The target is an L7Ae/L30e/S12e/Gadd45 family ribosomal protein from Alicyclobacillus.

Target sequence: MDDPTEPTPALAASELRTLNNWLGLAMRAGRMRVGSEAALAAVRARQAQLVVLAGDAGANVAKKFRDKCTYYQVPLLRGPDKDMFGRALGRRAVVVAAVLDAAFAERLRRSLLAIYGGEAFDETEGL

Starting minibinder sequence: SPSGAPSLAEVDELMESVLMRVSAIARRETKGFSPEEREAFARKVEAGLPNDPEGAELLRMMRQSPQFAEEARLFRALIRIILQ

This is the structural model for those sequences.
Amino acid sequence: MDDPTEPTPALAASELRTLNNWLGLAMRAGRMRVGSEAALAAVRARQAQLVVLAGDAGANVAKKFRDKCTYYQVPLLRGPDKDMFGRALGRRAVVVAAVLDAAFAERLRRSLLAIYGGEAFDETEGL
Amino acid sequence: SPSGAPSLAEVDELMESVLMRVSAIARRETKGFSPEEREAFARKVEAGLPNDPEGAELLRMMRQSPQFAEEARLFRALIRIILQ
């Protein structure tokens, strides 16, 4: 629980706002590829600098992207759940997206780790 | 400087805030611009952020501080990308 006397609700919302703004900026700049098909194409074309997988993505999609991102040496990070991810990108729901630009990817990685990756995250394969 | 150099997290927050303002201004100001007009607008913004004194000061501070040299370069690159 955060210390309510030091941080305000604006500070807690600031981290999430920052993530949403970086996602929106990357989308507006044409540096995002949204959805499984478009993200896989970007990975295979060696255009993806980062792949963000929704926190509630299904096991099959998660395994597919883990395998492809490992093969193509693309960082793969956990992001918001599908509905929140979609809202940040102006869509209904988003399972996965690829980031095509290293500068955006670096800033998104920082923001995503701050919100979703505070501890080492071990994803167990859903065999 | 007054030893109050911002942390990396504070720099990131300020950069994001400035980039959001830049994006909003560009969206309004460049409707109907030719590619040449867009490039000229982007060069003016990149050079000094003429309508954002806080962003201009941030960019100057980062350029003067060796520990933020990479952030300054990335900030300018992000401005270019946003203004395409």

All structures and binding effects here are model predictions, and experiments might show something different.

The first step applies D12E+R27E+Q67P to the starting binder. On helix 1, D12 lies against target R107 and forms a salt bridge with it, while R27 rests on the like-charged target R28. Q67, in a loop, has no lasting contact with the target. The modelled interface improves greatly, and the variant becomes the incumbent, the design on which further mutations are made. The longer E12 pairs with both R107 and R110 of the target, and E27 only grazes target R28. Binder R73 gains a salt bridge to target E106, and binder L74 and I81 now touch target E106 and D101, respectively. Wider charge pairing and relief of repulsion are plausible causes, though no single mutation can be credited.

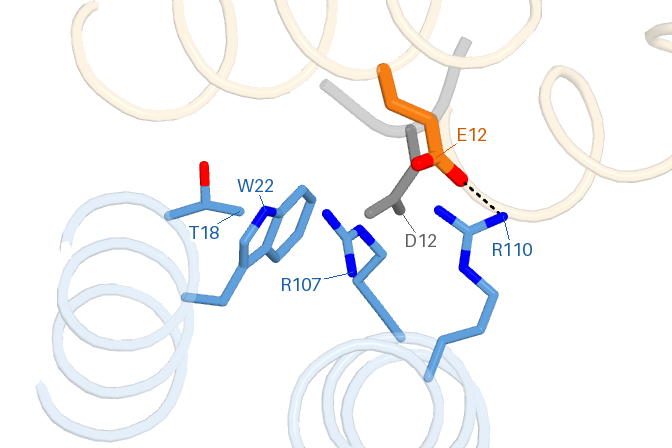
D12E is shown beside target W22, R107 and R110, with the old side chain gray, the new one orange and the target residues blue. Here and below, any dashes link polar atoms that lie close in one sampled model; the text follows the consensus of the predictions, so the two can differ.

Next, L78E puts a carboxylate in place of a helix 4 leucine that nestles against target W22, A103 and F104. The variant ranks far worse than the incumbent and cannot be placed reliably on the target. A charge pressed into this nonpolar patch would have to shed its water, which probably costs too much.

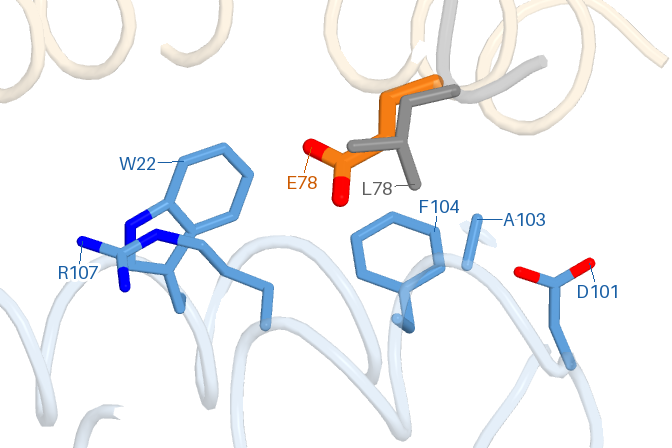
L78E is shown with target W22, A103 and F104.

Further along helix 4, I81A trims a side chain that contacts target R31, D101 and F104. The result is a much better predicted binder and takes over as incumbent. A81 still touches target F104, and its backbone hydrogen-bonds to target R31, which gives up its bond to binder Q84. Binder L74 also reaches target R107. The likely explanation is that isoleucine crowds this site and a smaller residue lets the helix settle more comfortably.

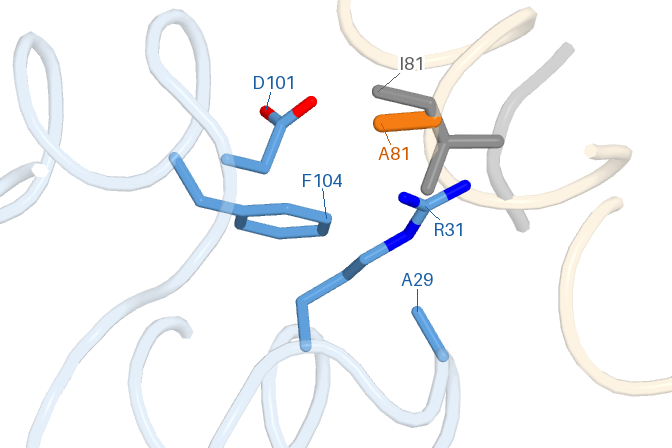
I81A is seen among target A29, R31, D101 and F104.

E16P+L74F+A81P alters both contacting helices. Binder E16 lies on target N21 and W22, binder L74 on target A103, E106 and R107, and binder A81 engages target R31 and F104. The combination is predicted to be strongly deleterious, and no trustworthy bound arrangement emerges. Proline lacks the amide hydrogen that a helix uses for bonding, so either proline could distort the binding face, although the bulkier F74 may also contribute.

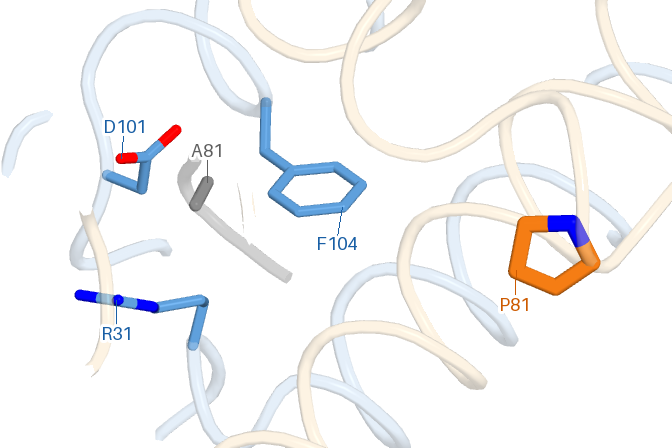
A81P appears near target R31, D101 and F104, with the variant superimposed on the earlier design's pose.

With A81V, a small branched residue replaces the alanine that touches target F104 and bonds through its backbone to target R31. This mutation is predicted to be neutral, so the incumbent keeps alanine. Valine contacts target R31, D101 and F104, as isoleucine did, without the backbone hydrogen bond. That bond thus seems dispensable when the side chain is compact, perhaps because added packing makes up for it.

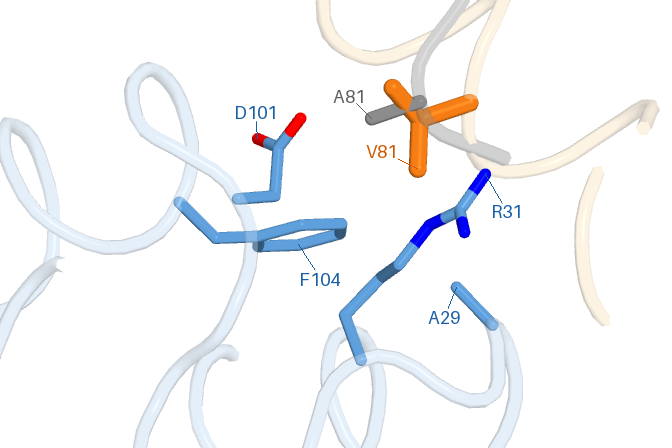
A81V is shown with target R31, D101 and F104.

On helix 1, L19F exchanges the leucine resting on target W22 for an aromatic residue. The modelled interface deteriorates severely, leaving the binder's position uncertain. Aromatic rings can pack well together, but this site probably lacks room for a broad, rigid ring where leucine fits.

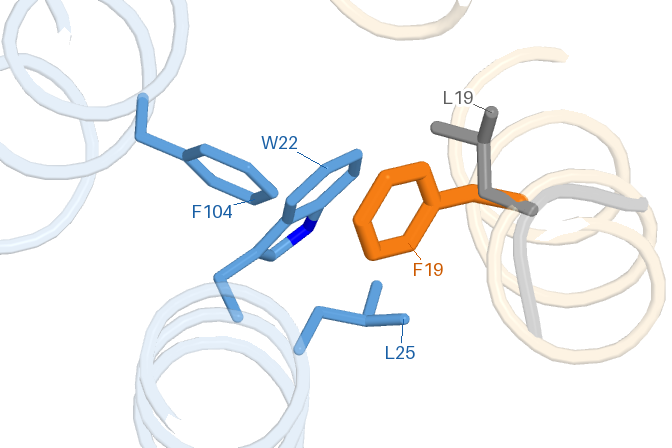
L19F is drawn with target W22, L25 and F104, the variant overlaid on the earlier design's pose.

The following step is E16L+A77V+Q84E. Binder E16 sits against target N21 and W22, whereas A77 on helix 4 and the terminal Q84 only brush target A103 and R31, respectively. This variant is a far poorer predicted binder. L16 keeps the old contacts and adds target T18, and binder L19 and I82 both gain target L25, but neither V77 nor E84 stays in touch with the target. The contacts do not readily explain the decline, and more packing is evidently no guarantee of a better design.

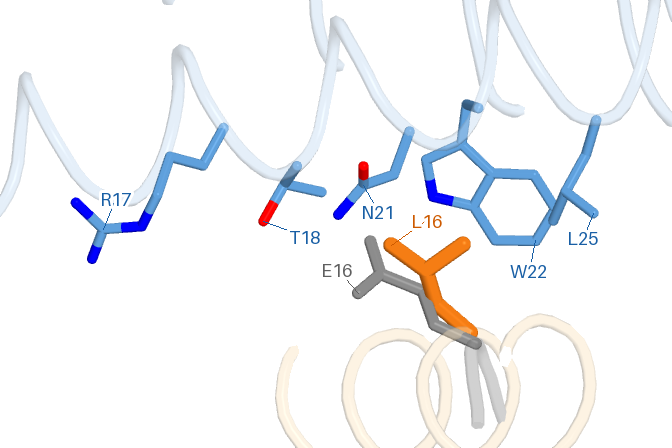
E16L is shown with target T18, N21, W22 and L25.

I82L swaps a helix 4 isoleucine, in contact with target F104, for its isomer. The design ranks much worse. Leucine touches the same phenylalanine, so the contacts offer no explanation. The position of the side-chain branch may matter, either for the fit against the target or for the binder's own packing.

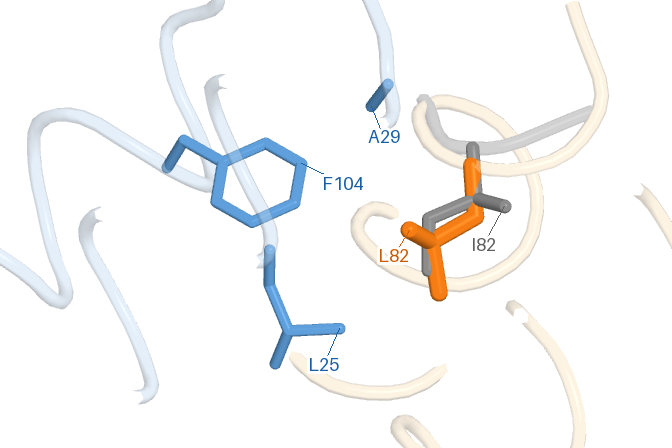
I82L is seen beside target L25, A29 and F104.

S23D introduces an acid on helix 1, where serine makes only glancing contact with target L25 and R28. The mutation is predicted to be highly deleterious, even though D23 forms a salt bridge with target R28 and presses against target L25. The ion pair may not repay the cost of placing a larger polar group against a leucine, and aspartate is also a poor helix former.

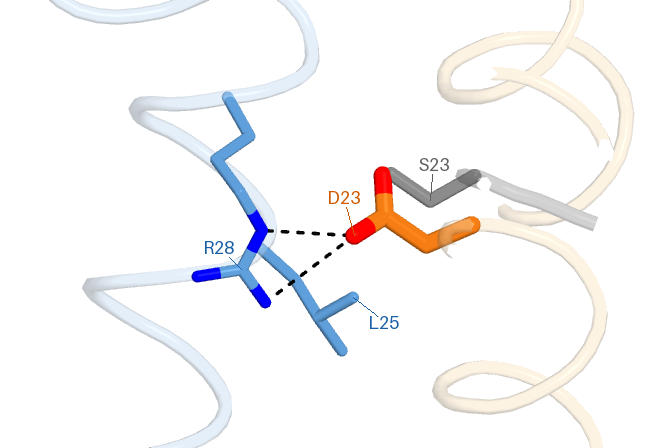
S23D is shown with target L25 and R28.

L19I+L78Q+A81I changes the binder residues around the target's aromatic side chains. L19 touches target W22, L78 covers target W22, A103 and F104, and A81 meets target R31 and F104. A much poorer predicted binder results, with no dependable placement on the target. The effects cannot be separated, but two suspects are familiar: a polar group at position 78 and the return of isoleucine at 81.

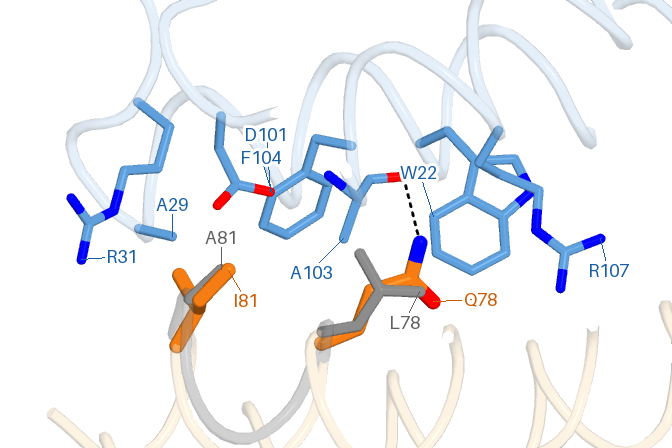
A81I and L78Q are drawn with target W22, R31, A103 and F104.

In L8Y+E12A+L78M, the helix 1 residue L8 has no persistent target contact, E12 pairs with target R107 and R110, and L78 occupies the patch of target W22, A103 and F104. The modelled interface deteriorates sharply. Y8 reaches target R110, and M78 adds target R107 to the leucine's contacts, but A12 merely skims target W22 and R107. The salt bridge from binder R73 to target E106 also disappears. Lost charge pairing is a likely cause, though tyrosine and methionine may carry costs of their own.

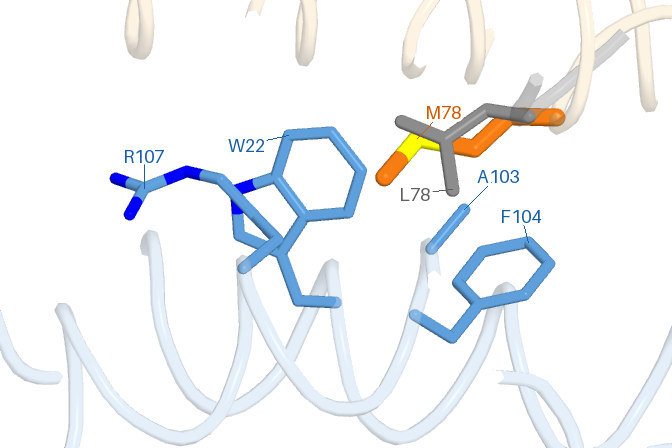
L78M is shown among target W22, A103, F104 and R107.

A81W places the largest side chain where alanine contacts target F104 and hydrogen-bonds to target R31. It ranks far worse than the incumbent. Tryptophan spreads over target A29, R31 and F104 without the backbone bond. Helix 1 gains some packing, but binder E71 and R73 lose the salt bridges they make in the incumbent to target R110 and E106, respectively. Bulk at this end of helix 4 appears to shift the binder and disturb pairings some distance away.

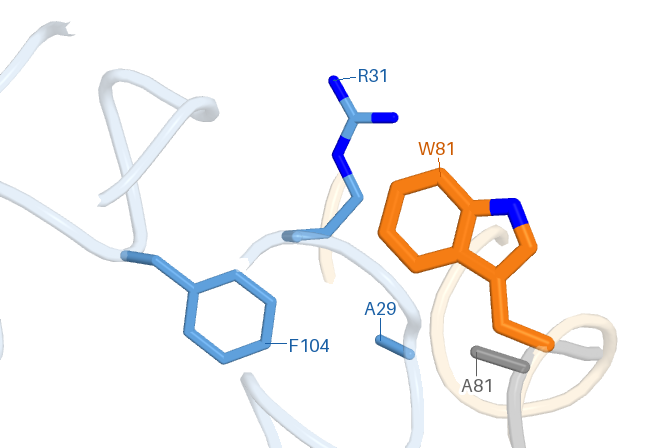
A81W appears with target A29, R31 and F104, the old binder superimposed on the new pose.

Then comes E27Q+R80K+A81Q. In the incumbent, E27 forms a salt bridge with target R28, R80 on helix 4 lightly touches target R31, and A81 adjoins target R31 and F104. Together the mutations are predicted to be strongly deleterious. Q27 and K80 make no sustained target contact, Q81 just grazes target A29, and the salt bridges of binder E71 and R73 are again lost. The resemblance to A81W suggests crowding at position 81, possibly compounded by removing the charge at 27.

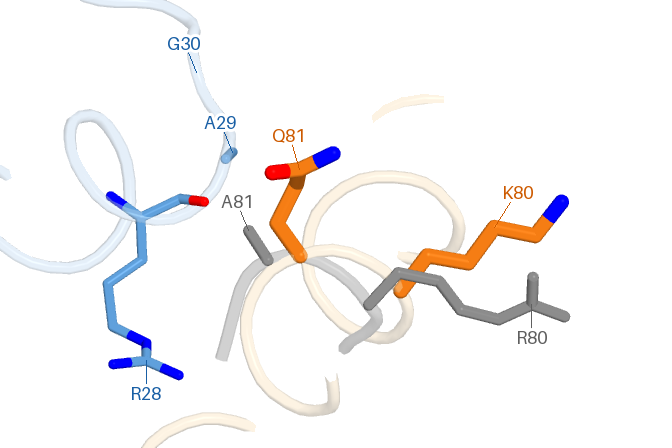
A81Q and R80K are shown near target R28, A29 and G30, with the old binder overlaid on the new pose.

E12D+E27R+L78M restores two starting residues and revisits methionine. Beforehand, binder E12 pairs with target R107 and R110, E27 pairs with target R28, and L78 rests on target W22, A103 and F104. The variant is a much poorer predicted binder. D12 retains both salt bridges and M78 again extends to target R107, but R27 brings positive charge back beside target R28. Binder M20 loses contact with target N21, as does binder L74 with target R107. Repulsion is a reasonable suspect, as is methionine, since both designs carrying it lose that L74 contact.

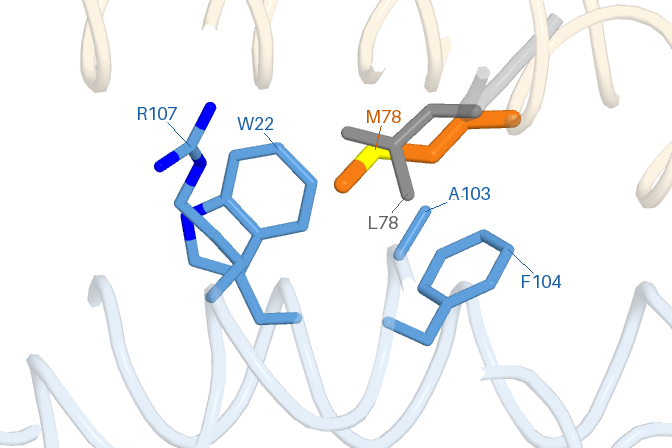
L78M is drawn beside target W22, A103, F104 and R107.

M20K puts a lysine on helix 1 where methionine lies across target N21 and L25. The design ranks about level with the incumbent, which stays in place. Lysine makes the same contacts, presumably using its hydrocarbon stem in place of methionine while its charged tip remains in water.

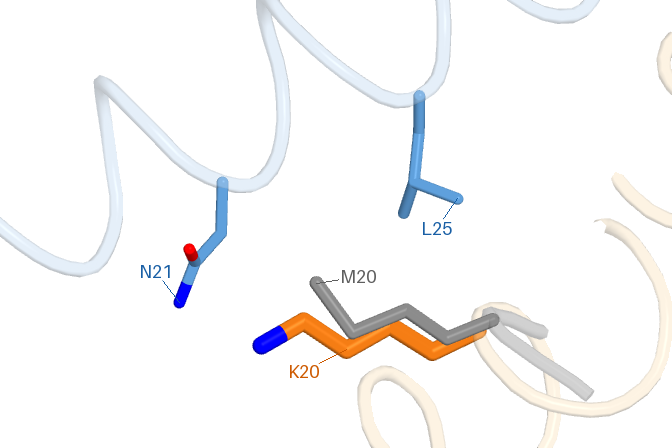
M20K is shown with target N21 and L25.

S23N brings a neutral amide to the serine site at the edge of target L25 and R28. Here the modelled interface deteriorates greatly. N23 lies against target L25, and binder Q84 regains its hydrogen bond to target R31. Since asparagine and aspartate fare alike, charge alone is an unlikely explanation, and their shared size, polarity or weak helix preference fits better.

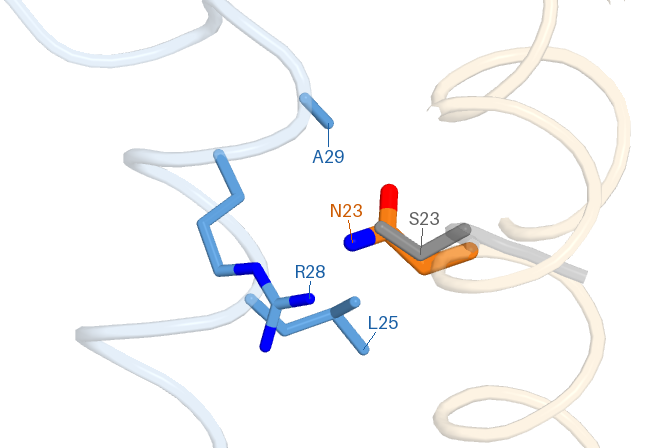
S23N is seen with target L25, R28 and A29.

E12K+R73Q+I82Y reverses the charge that pairs with target R107 and R110, neutralizes the partner of target E106, and enlarges a residue touching target F104. It ranks far worse, and no credible complex is obtained. Lysine facing arginines, a missing salt bridge and a bulky ring at a shape-sensitive site could each be responsible.

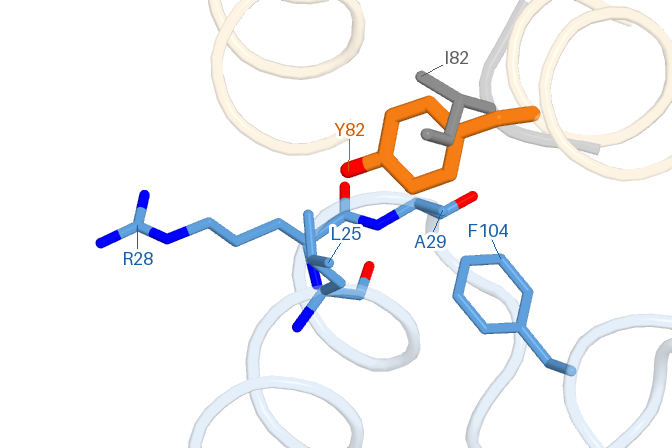
I82Y is drawn with target L25, A29 and F104, the variant superimposed on the earlier design's pose.

The best design overall carries D12E+R27E+Q67P+I81A. It is a far better predicted binder than the starting design, and its interface is modelled with confidence.

Final sequence: SPSGAPSLAEVEELMESVLMRVSAIAERETKGFSPEEREAFARKVEAGLPNDPEGAELLRMMRQSPPFAEEARLFRALIRAILQ

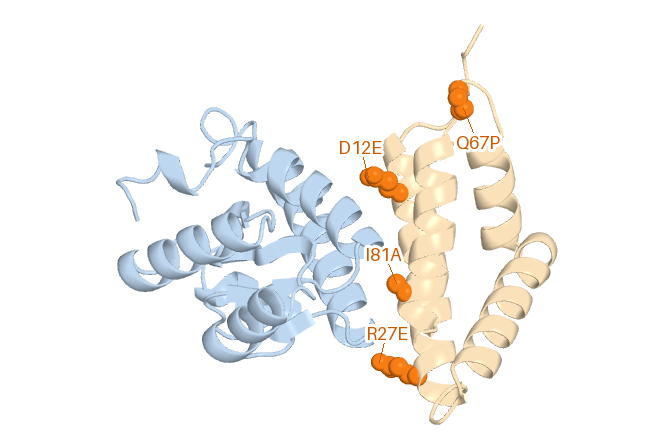
The whole final complex is shown with the target pale blue, the binder pale orange and the side chains that differ from the start as orange spheres.

The predictions favor a binder whose helices 1 and 4 cover the target's nonpolar patch at W22, A103 and F104 with closely fitting aliphatic side chains. Binder L19, L78 and I82 form this center, flanked by E16 and L74. Shape seems to count as much as hydrophobicity, since phenylalanine at 19 and even leucine at 82 are strongly disfavored. Binder position 81 does best with a compact residue, alanine or valine, and position 23 with its small serine, while position 20 accepts the long chain of either methionine or lysine.

Around this center, the favored design complements the target's charges: binder E12 faces target R107 and R110, binder E27 faces target R28, binder E71 faces target R110, and binder R73 faces target E106. None of these binder residues is mutated alone, so their individual worth remains an inference. The predictions argue against a charge at binder position 78, bulk at 81 and aspartate or asparagine at 23, and, less directly, against positive residues facing the target's arginines or prolines within the contacting helices. An added contact or salt bridge is expected to help only when the new side chain also fits its site.